# Exploring mutations in a minibinder against acylphosphatase

The target is an acylphosphatase from the Terrabacteria group.

Target sequence: MKRRIVALVSGRVQGVGYRAFARKHAVELGLAGYAENLPDGRVEVVAEGPEDALEHFLHFLRQGPRLSRVESVEVQWSDPVGLEGFHVY

Starting binder sequence: GKSKWEKAAEKYSGKYDPVDFLGMLLNLLEALKEKGPKDEMAKIFKEEFPDVYEEGMKLFKESPNIEKLLEKIREEIKKREEEQRKKRRKRKRR

Predicted complex (target, then binder):
Amino acid sequence: MKRRIVALVSGRVQGVGYRAFARKHAVELGLAGYAENLPDGRVEVVAEGPEDALEHFLHFLRQGPRLSRVESVEVQWSDPVGLEGFHVY
Amino acid sequence: GKSKWEKAAEKYSGKYDPVDFLGMLLNLLEALKEKGPKDEMAKIFKEEFPDVYEEGMKLFKESPNIEKLLEKIREEIKKREEEQRKKRRKRKRR
């Protein structure tokens, strides 16, 4: 069953390759969505796909790339809207 | 004319999103200013993003005023993020 997450990632997460890290794992897991730097310093990650793939993806988002220091990931689950591809904004 | 760090962002635009490149460059330069090349973040940049590291080291060595360089890069990041947000909003309206 396809689901959707909106994850708000806080910490040292901009300027550390976070969005590229998110895209890499999203593509490996077959997820659609995007990662976007927010003006307040957070990264917004939206993803759609099977629930188990999304849970695996969240594990990677909580880890982050080596340069990052992820302090929190706030997640909202919802129904998918039919996103295609995974983009960096 | 364009600065050296603006040219570097263009040079690597096929490999990195320019906002990501400039953000990494900013973080690296701040680490170099604080503790030099022995800073743990600077070491990680050298290992994982050697092209970013090379450009940052060049700028750090050549900049007579590191604080002014950092300020200019922050301003450019803010400008480009605004442009990216506008572009995304236009795409979503379709």

All structures and changes in binding described here are computed predictions, unconfirmed by measurement.

## Asp17→Ile, Asp20→Pro, Ile44→Val and Arg88→Leu

Problem: The starting binder is the first template, the design to beat. Its Asp17 and Asp20 form salt bridges with target Arg19, Ile44 touches target Arg66 and Leu67, and Arg88 pairs with target Glu36 beside Tyr89. What happens when all four change?

Solution: The variant underperforms in silico and has no reliable binding pose. Removing three salt-bridging residues and putting proline in a helix may both contribute.

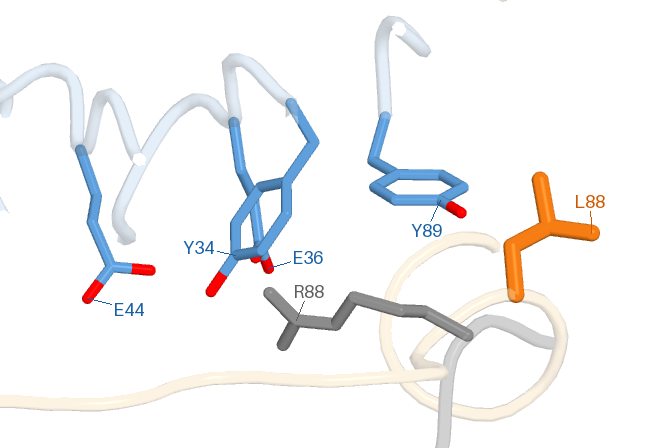
Arg88→Leu near target Tyr34, Glu36, Glu44 and Tyr89, with the old side chain gray, the new one orange and target residues blue. Each close-up shows one of several predicted models, with close polar atoms joined by dashes; the description keeps to bonds found in a majority of the models.

## Met24→Asn, Asn27→Lys, Ile44→Gln and Phe45→Ile

Problem: Binder Met24 rests on target Gly15, and Asn27 hydrogen-bonds to the target's Gln14 and Gly15 backbone. Ile44 and Phe45 meet target Leu67, with Ile44 also reaching Arg66. How do their replacements fare?

Solution: Predicted affinity decreases sharply, and the binder's placement becomes uncertain. Losing both nonpolar packing and backbone hydrogen bonds is a plausible cause.

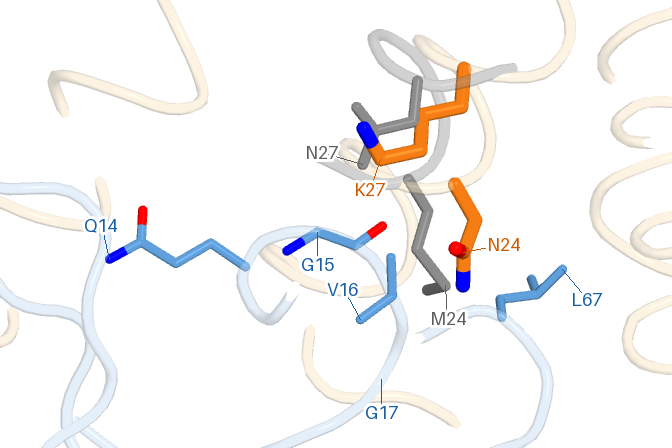
Asn27→Lys and Met24→Asn near target Gln14, Gly15, Val16, Gly17 and Leu67.

## Arg85→Met

Problem: Arg85, in the binder's fifth helix, lies against target Pro39. What does methionine do here?

Solution: The variant scores about level with the template and is not kept. Met85 finds no lasting contact and binder Arg88 leaves target Tyr89, suggesting that those contacts add little in this template.

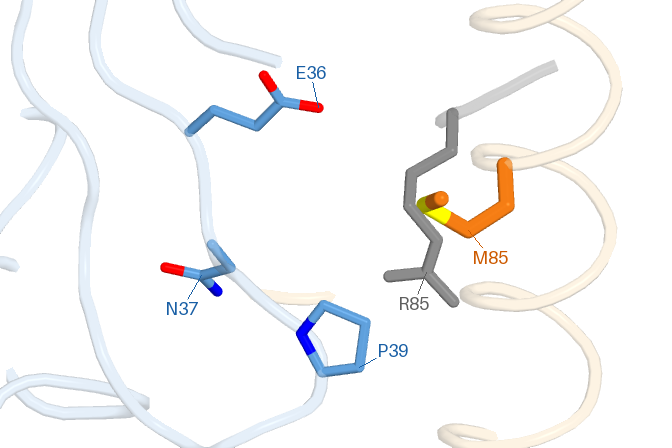
Arg85→Met near target Glu36, Asn37 and Pro39.

## Arg88→Phe

Problem: Binder Arg88 touches target Tyr89 and forms a salt bridge with Glu36. How does an aromatic ring compare?

Solution: Predicted affinity is essentially unchanged, so arginine stays. Phe88 sits against target Tyr34, Glu36 and Tyr89, where added packing may offset the missing salt bridge.

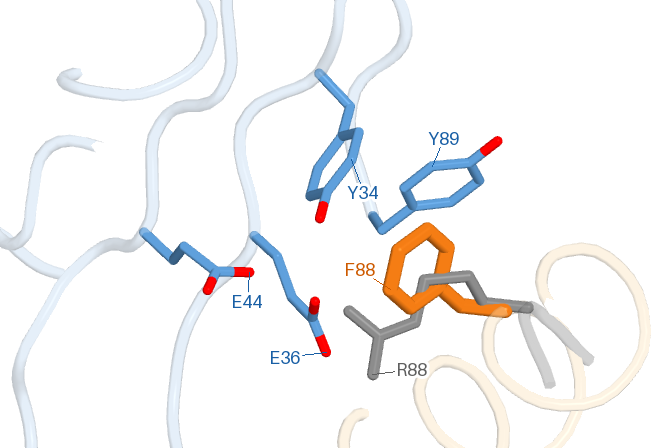
Arg88→Phe near target Tyr34, Glu36, Glu44 and Tyr89.

## Ile44→Trp, Phe45→Thr, Arg85→Tyr and Arg91→Phe

Problem: Binder Ile44 and Phe45 together cover target Arg66 and Leu67, Arg85 meets target Pro39, and Arg91 grazes target Tyr89. What follows from three new aromatics and a threonine?

Solution: This is a much poorer predicted binder, with no dependable pose. Reshaping the packing around target Leu67 may be responsible, though no mutation can be singled out.

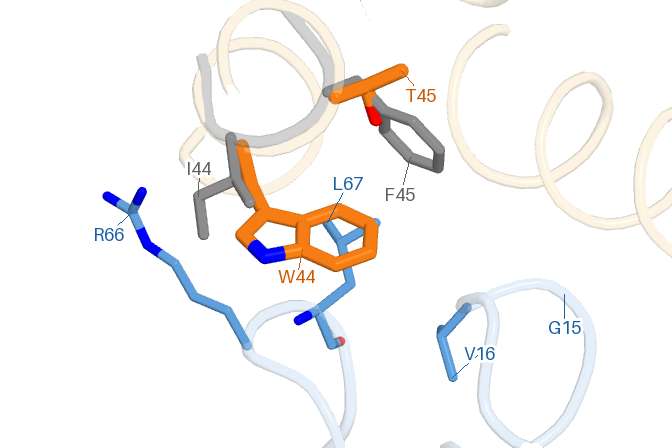
Ile44→Trp and Phe45→Thr, laid onto the template's pose, near target Gly15, Val16, Arg66 and Leu67.

## Met24→Phe

Problem: Met24, in the binder's second helix, contacts only Gly15 in a target loop. What changes with phenylalanine?

Solution: Predicted affinity increases greatly, and the variant becomes the template. Phe24 reaches target Gly15, Val16, Gly17 and Leu67. Glycines leave the loop's backbone exposed, and a broad, rigid ring probably covers it better than flexible methionine.

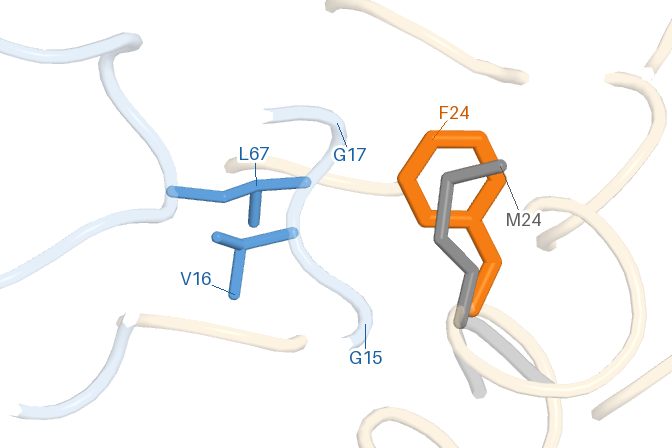
Met24→Phe near target Gly15, Val16, Gly17 and Leu67.

## Met41→Trp, Ile77→Val, Glu81→Gln and Arg93→Lys

Problem: Binder Met41 leans on target Arg12, and Glu81 hydrogen-bonds to target Asn37. Ile77 and Arg93 have no consistent target partner. How does this combination perform?

Solution: It outperforms the template in silico, and all four mutations carry forward. Trp41 retains target Arg12 and adds packing and a backbone hydrogen bond with Leu67, which binder Phe24 no longer touches. Gln81 keeps the bond to target Asn37 and also nestles against it. These two seem the likeliest contributors, but this variant does not separate them.

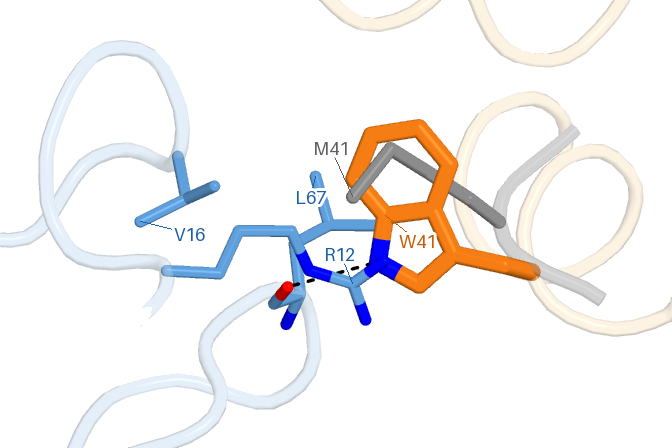
Met41→Trp near target Arg12, Val16 and Leu67.

## Ile44→Val

Problem: Ile44, in the binder's third helix, touches target Arg66 and Leu67. Does removing one carbon matter?

Solution: The variant performs about equally in silico and is not adopted. Val44 keeps both contacts, so the extra carbon appears dispensable.

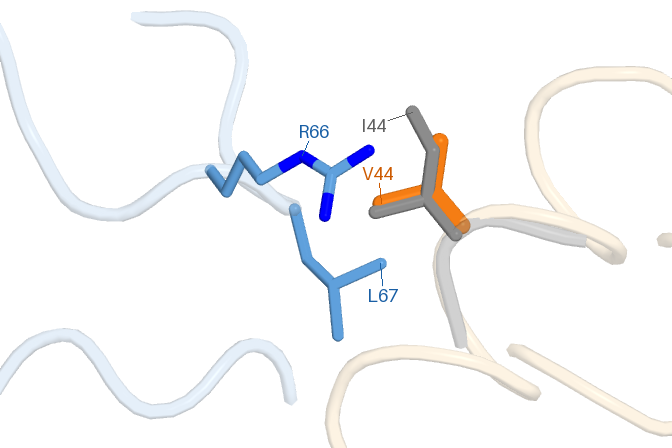
Ile44→Val near target Arg66 and Leu67.

## Gly23→Ser

Problem: Binder Gly23, in the second helix, just brushes target Gly15. What does a small polar side chain do?

Solution: The variant scores far below the template. Ser23 remains a marginal contact, while the binder loses Asp17's salt bridge to target Arg19 and hydrogen bonds to target Asn37. The local contact does not explain this; perhaps a side chain here nudges the helix aside.

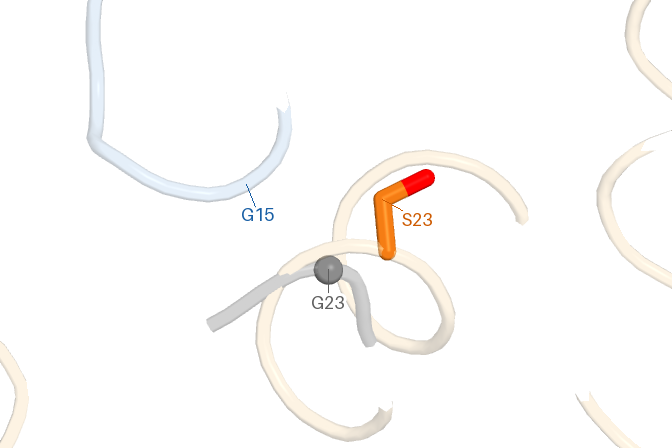
Gly23→Ser near target Gly15.

## Arg88→Asp

Problem: Binder Arg88 now lies against target Tyr34 and Tyr89 while pairing with Glu36. What if its charge is reversed?

Solution: Predicted affinity decreases steeply. Asp88 touches only target Tyr89, and binder Lys92 takes over the pairing with target Glu36. Since phenylalanine is tolerated in the starting template, repulsion and reduced packing are likelier causes than the missing salt bridge alone.

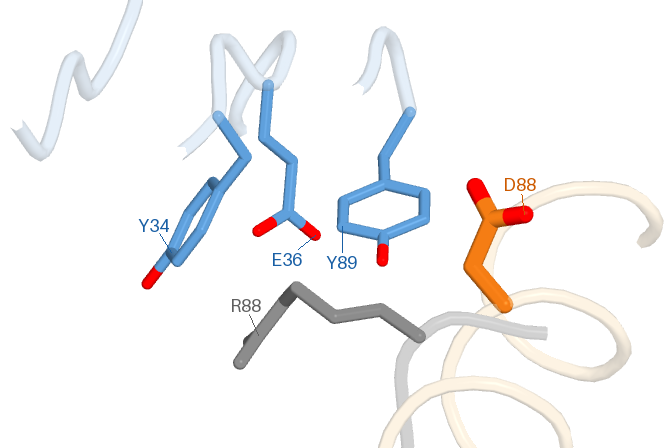
Arg88→Asp near target Tyr34, Glu36 and Tyr89.

## Phe24→Ala, Asn27→Asp, Arg85→Val and Arg91→Ala

Problem: Binder Phe24 and Asn27 hold the target's Gln14–Gly17 loop. In this template, Arg85 contacts target Glu36, Asn37 and Pro39, and Arg91 contacts target His87 and Tyr89. What comes of three smaller side chains and an added acid?

Solution: The variant underperforms heavily in silico and cannot be placed with confidence. It probably strips too much contact from two parts of the interface at once.

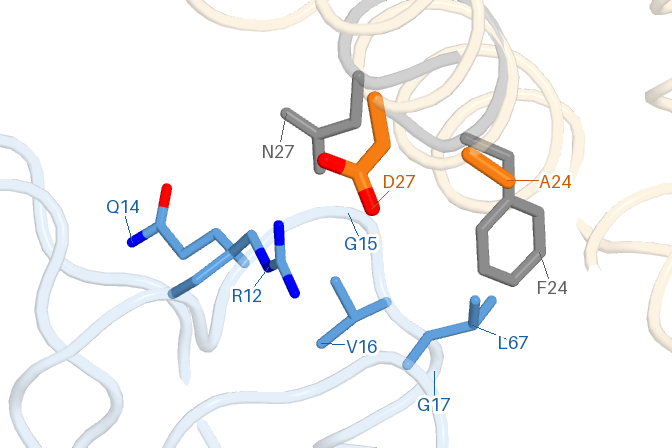
Asn27→Asp and Phe24→Ala, laid onto the template's pose, near target Arg12, Gln14–Gly17 and Leu67.

## Asn27→Ser, Gln84→Met, Arg85→Gln and Arg88→Pro

Problem: Binder Asn27 bonds to the backbone of target Gln14 and Gly15, and Gln84 to target Arg19. Arg85 and Arg88 both touch target Glu36 and its surroundings. How does the design respond to replacing them?

Solution: A far poorer predicted binder results, in a shifted pose. Ser27 holds only target Gly15, Met84 only Tyr89 and Gln85 only Pro39. Pro88 makes no stable contact and may distort its helix, though the effects cannot be separated.

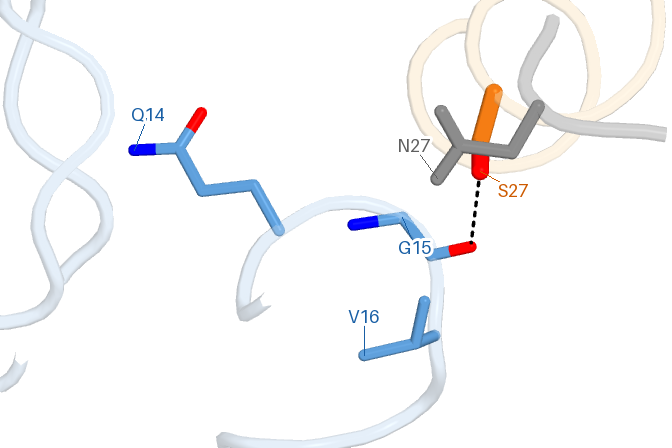
Asn27→Ser near target Gln14, Gly15 and Val16.

## Arg91→Glu

Problem: Binder Arg91 hydrogen-bonds to target His87 and lies along both His87 and Tyr89. How does glutamate compare?

Solution: It scores below the template. Glu91 makes a hydrogen bond to target Tyr89 but gives up arginine's contacts, suggesting that the longer side chain better spans this strand.

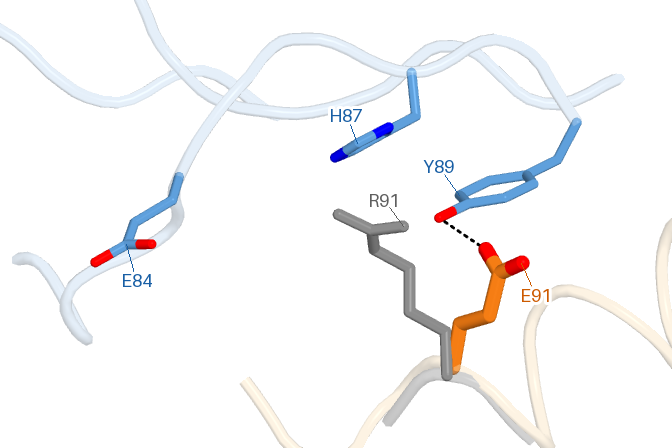
Arg91→Glu near target Glu84, His87 and Tyr89.

## Gly23→Trp, Phe45→Glu, Gln81→Thr and Arg91→Met

Problem: Binder Gly23 skims target Gly15, Phe45 meets target Leu67, Gln81 bonds to target Asn37, and Arg91 spans target His87 and Tyr89. What do these mutations do together?

Solution: Predicted affinity decreases greatly. Trp23 settles against target Gly15, but the other three retain only glancing contacts, and hydrogen bonds to the target backbone at Gln14, Asn37 and Leu67 disappear. These scattered losses probably outweigh the gain.

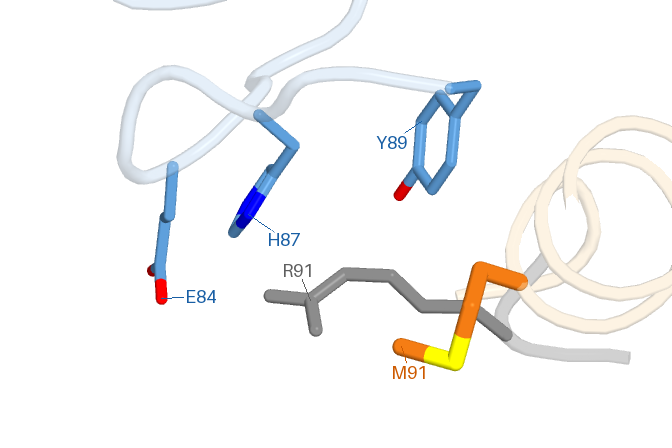
Arg91→Met near target Glu84, His87 and Tyr89.

## Arg85→Met in the current template

Problem: Binder Arg85 now touches target Glu36 and Pro39 and hydrogen-bonds to the Asn37 backbone. How does methionine fare in this setting?

Solution: The variant scores far below the template. Met85 touches target Leu38 and Pro39 but cannot donate that hydrogen bond, and binder Gln84 loses its contacts. The same mutation is neutral in the starting design, probably because arginine does less there.

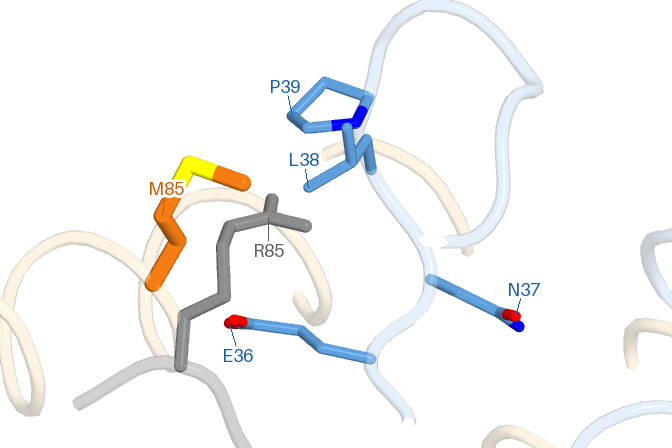
Arg85→Met near target Glu36, Asn37, Leu38 and Pro39.

## Glu6→Gln, Phe24→Met, Trp41→Met and Ile44→Glu

Problem: Binder Phe24 covers target Gly15–Gly17, Trp41 meets target Arg12 and Leu67, and Ile44 meets target Arg66 and Leu67. Glu6 has no regular target contact. What if both methionines return alongside two charge changes?

Solution: The variant underperforms in silico. Met24 keeps only target Gly15, and Met41 only target Arg12. Binder Glu44 forms salt bridges with target Arg12 and Arg69, apparently too little to replace the aromatic packing.

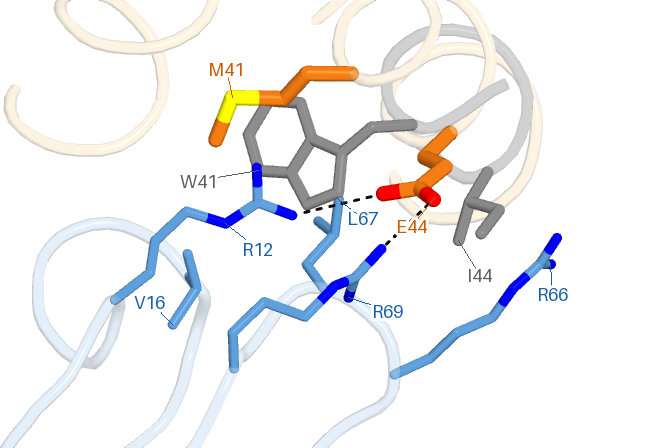
Ile44→Glu and Trp41→Met near target Arg12, Val16, Arg66, Leu67 and Arg69.

## Gln84→Lys

Problem: Binder Gln84 hydrogen-bonds to target Arg19 and rests against Tyr89. What does a positive charge do here?

Solution: It makes a much poorer predicted binder. Lys84 still touches target Tyr89 but sits close to Arg19, which loses its salt bridge with binder Asp17. Repulsion between like charges is the probable cause.

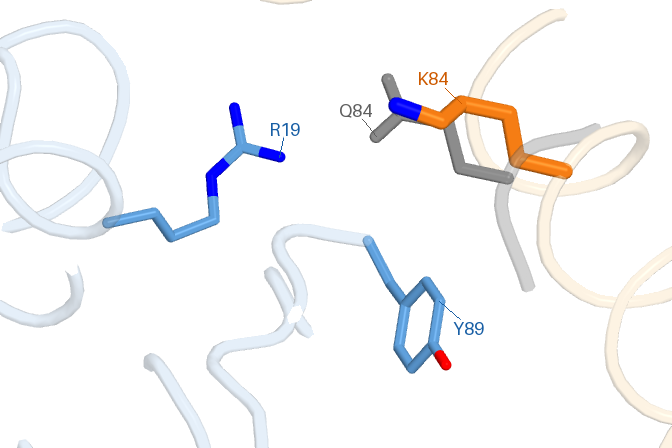
Gln84→Lys near target Arg19 and Tyr89.

## Phe24→Met, Trp41→Asp, Glu48→Asp and Lys72→Glu

Problem: Binder Phe24 covers target Gly15–Gly17, Trp41 spans target Arg12 and Leu67, and Glu48 lies against target Arg66 in a salt bridge. Lys72 makes no persistent target contact. How does a more acidic variant do?

Solution: Predicted affinity decreases. Asp41 pairs with target Arg12 and Arg69, Asp48 keeps its salt bridge without the packing, and Met24 reaches only target Gly15. Lost packing seems to outweigh the new charge pairs.

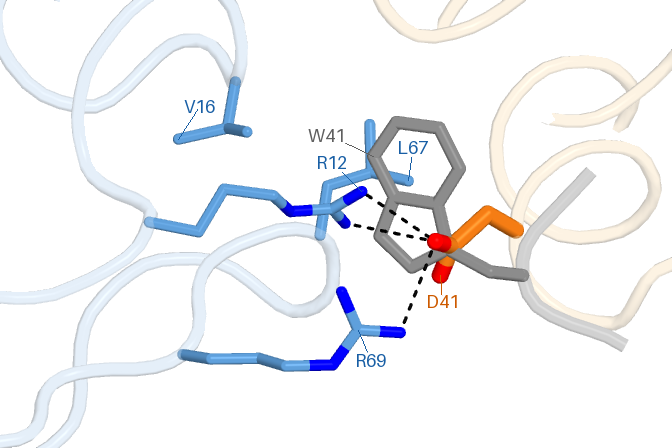
Trp41→Asp near target Arg12, Val16, Leu67 and Arg69.

## Trp41→Asp

Problem: Binder Trp41 lies against target Arg12 and Leu67 and bonds to the latter's backbone. What does aspartate do by itself?

Solution: This variant scores below the template. Asp41 forms salt bridges with target Arg12 and Arg69 and still touches Leu67, but the backbone bond is gone, and binder Asp17 and Gln81 lose their former partners. Exposed charge pairs may be worth less here than tryptophan's ring and hydrogen bond.

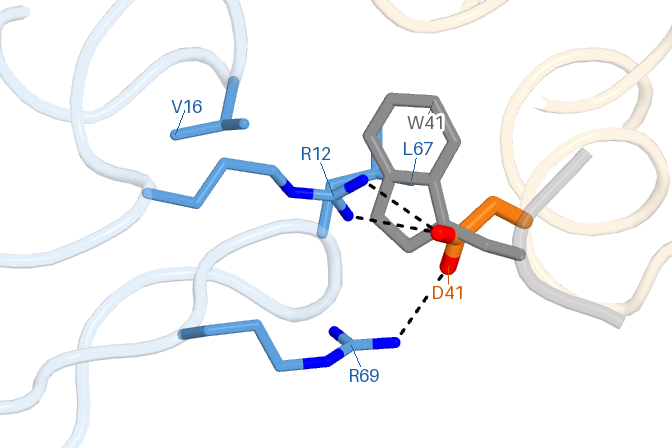
Trp41→Asp beside target Arg12, Val16, Leu67 and Arg69.

## What this target wants from a binder

The best design carries Met24→Phe, Met41→Trp, Ile77→Val, Glu81→Gln and Arg93→Lys. It is a far better predicted binder than the start, with a confidently modelled interface.

Final binder sequence: GKSKWEKAAEKYSGKYDPVDFLGFLLNLLEALKEKGPKDEWAKIFKEEFPDVYEEGMKLFKESPNIEKLLEKIREEVKKRQEEQRKKRRKRKKR

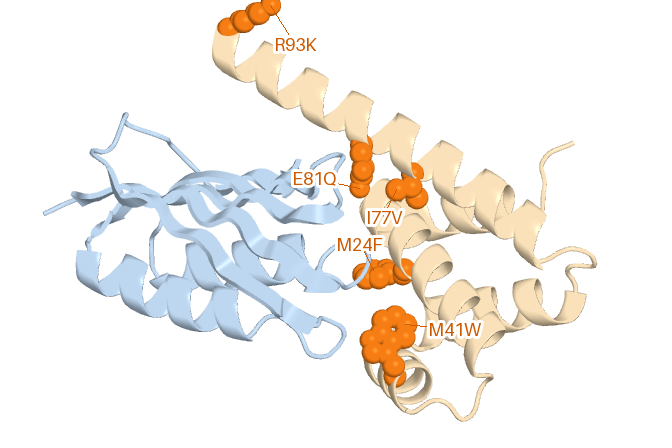
The final complex, with the target pale blue, the binder pale orange and side chains that differ from the start as orange spheres.

The predictions favor aromatic side chains against the target's loops: binder Phe24 over target Gly15–Gly17, and binder Trp41 against target Arg12 and Leu67. Around them, the modelled interface keeps glycine at binder position 23, Asn27 for backbone hydrogen bonds, and nonpolar residues at 44, 45 and 49, with isoleucine or valine serving at 44. Binder Asp17 and Asp20 pair with target Arg19, and binder Glu47 and Glu48 with target Arg66.

Along the binder's fifth helix, the predictions favor side chains that both pack and make polar contacts: glutamines at 81 and 84, and arginines at 85, 88 and 91, although phenylalanine matches Arg88 in the starting design. They disfavor positive charge at 84, acids at 88 or 91, even a serine at 23, and trading Trp41 for salt bridges. Position 85 adds a caution: a mutation tolerated in one template can be costly in the next.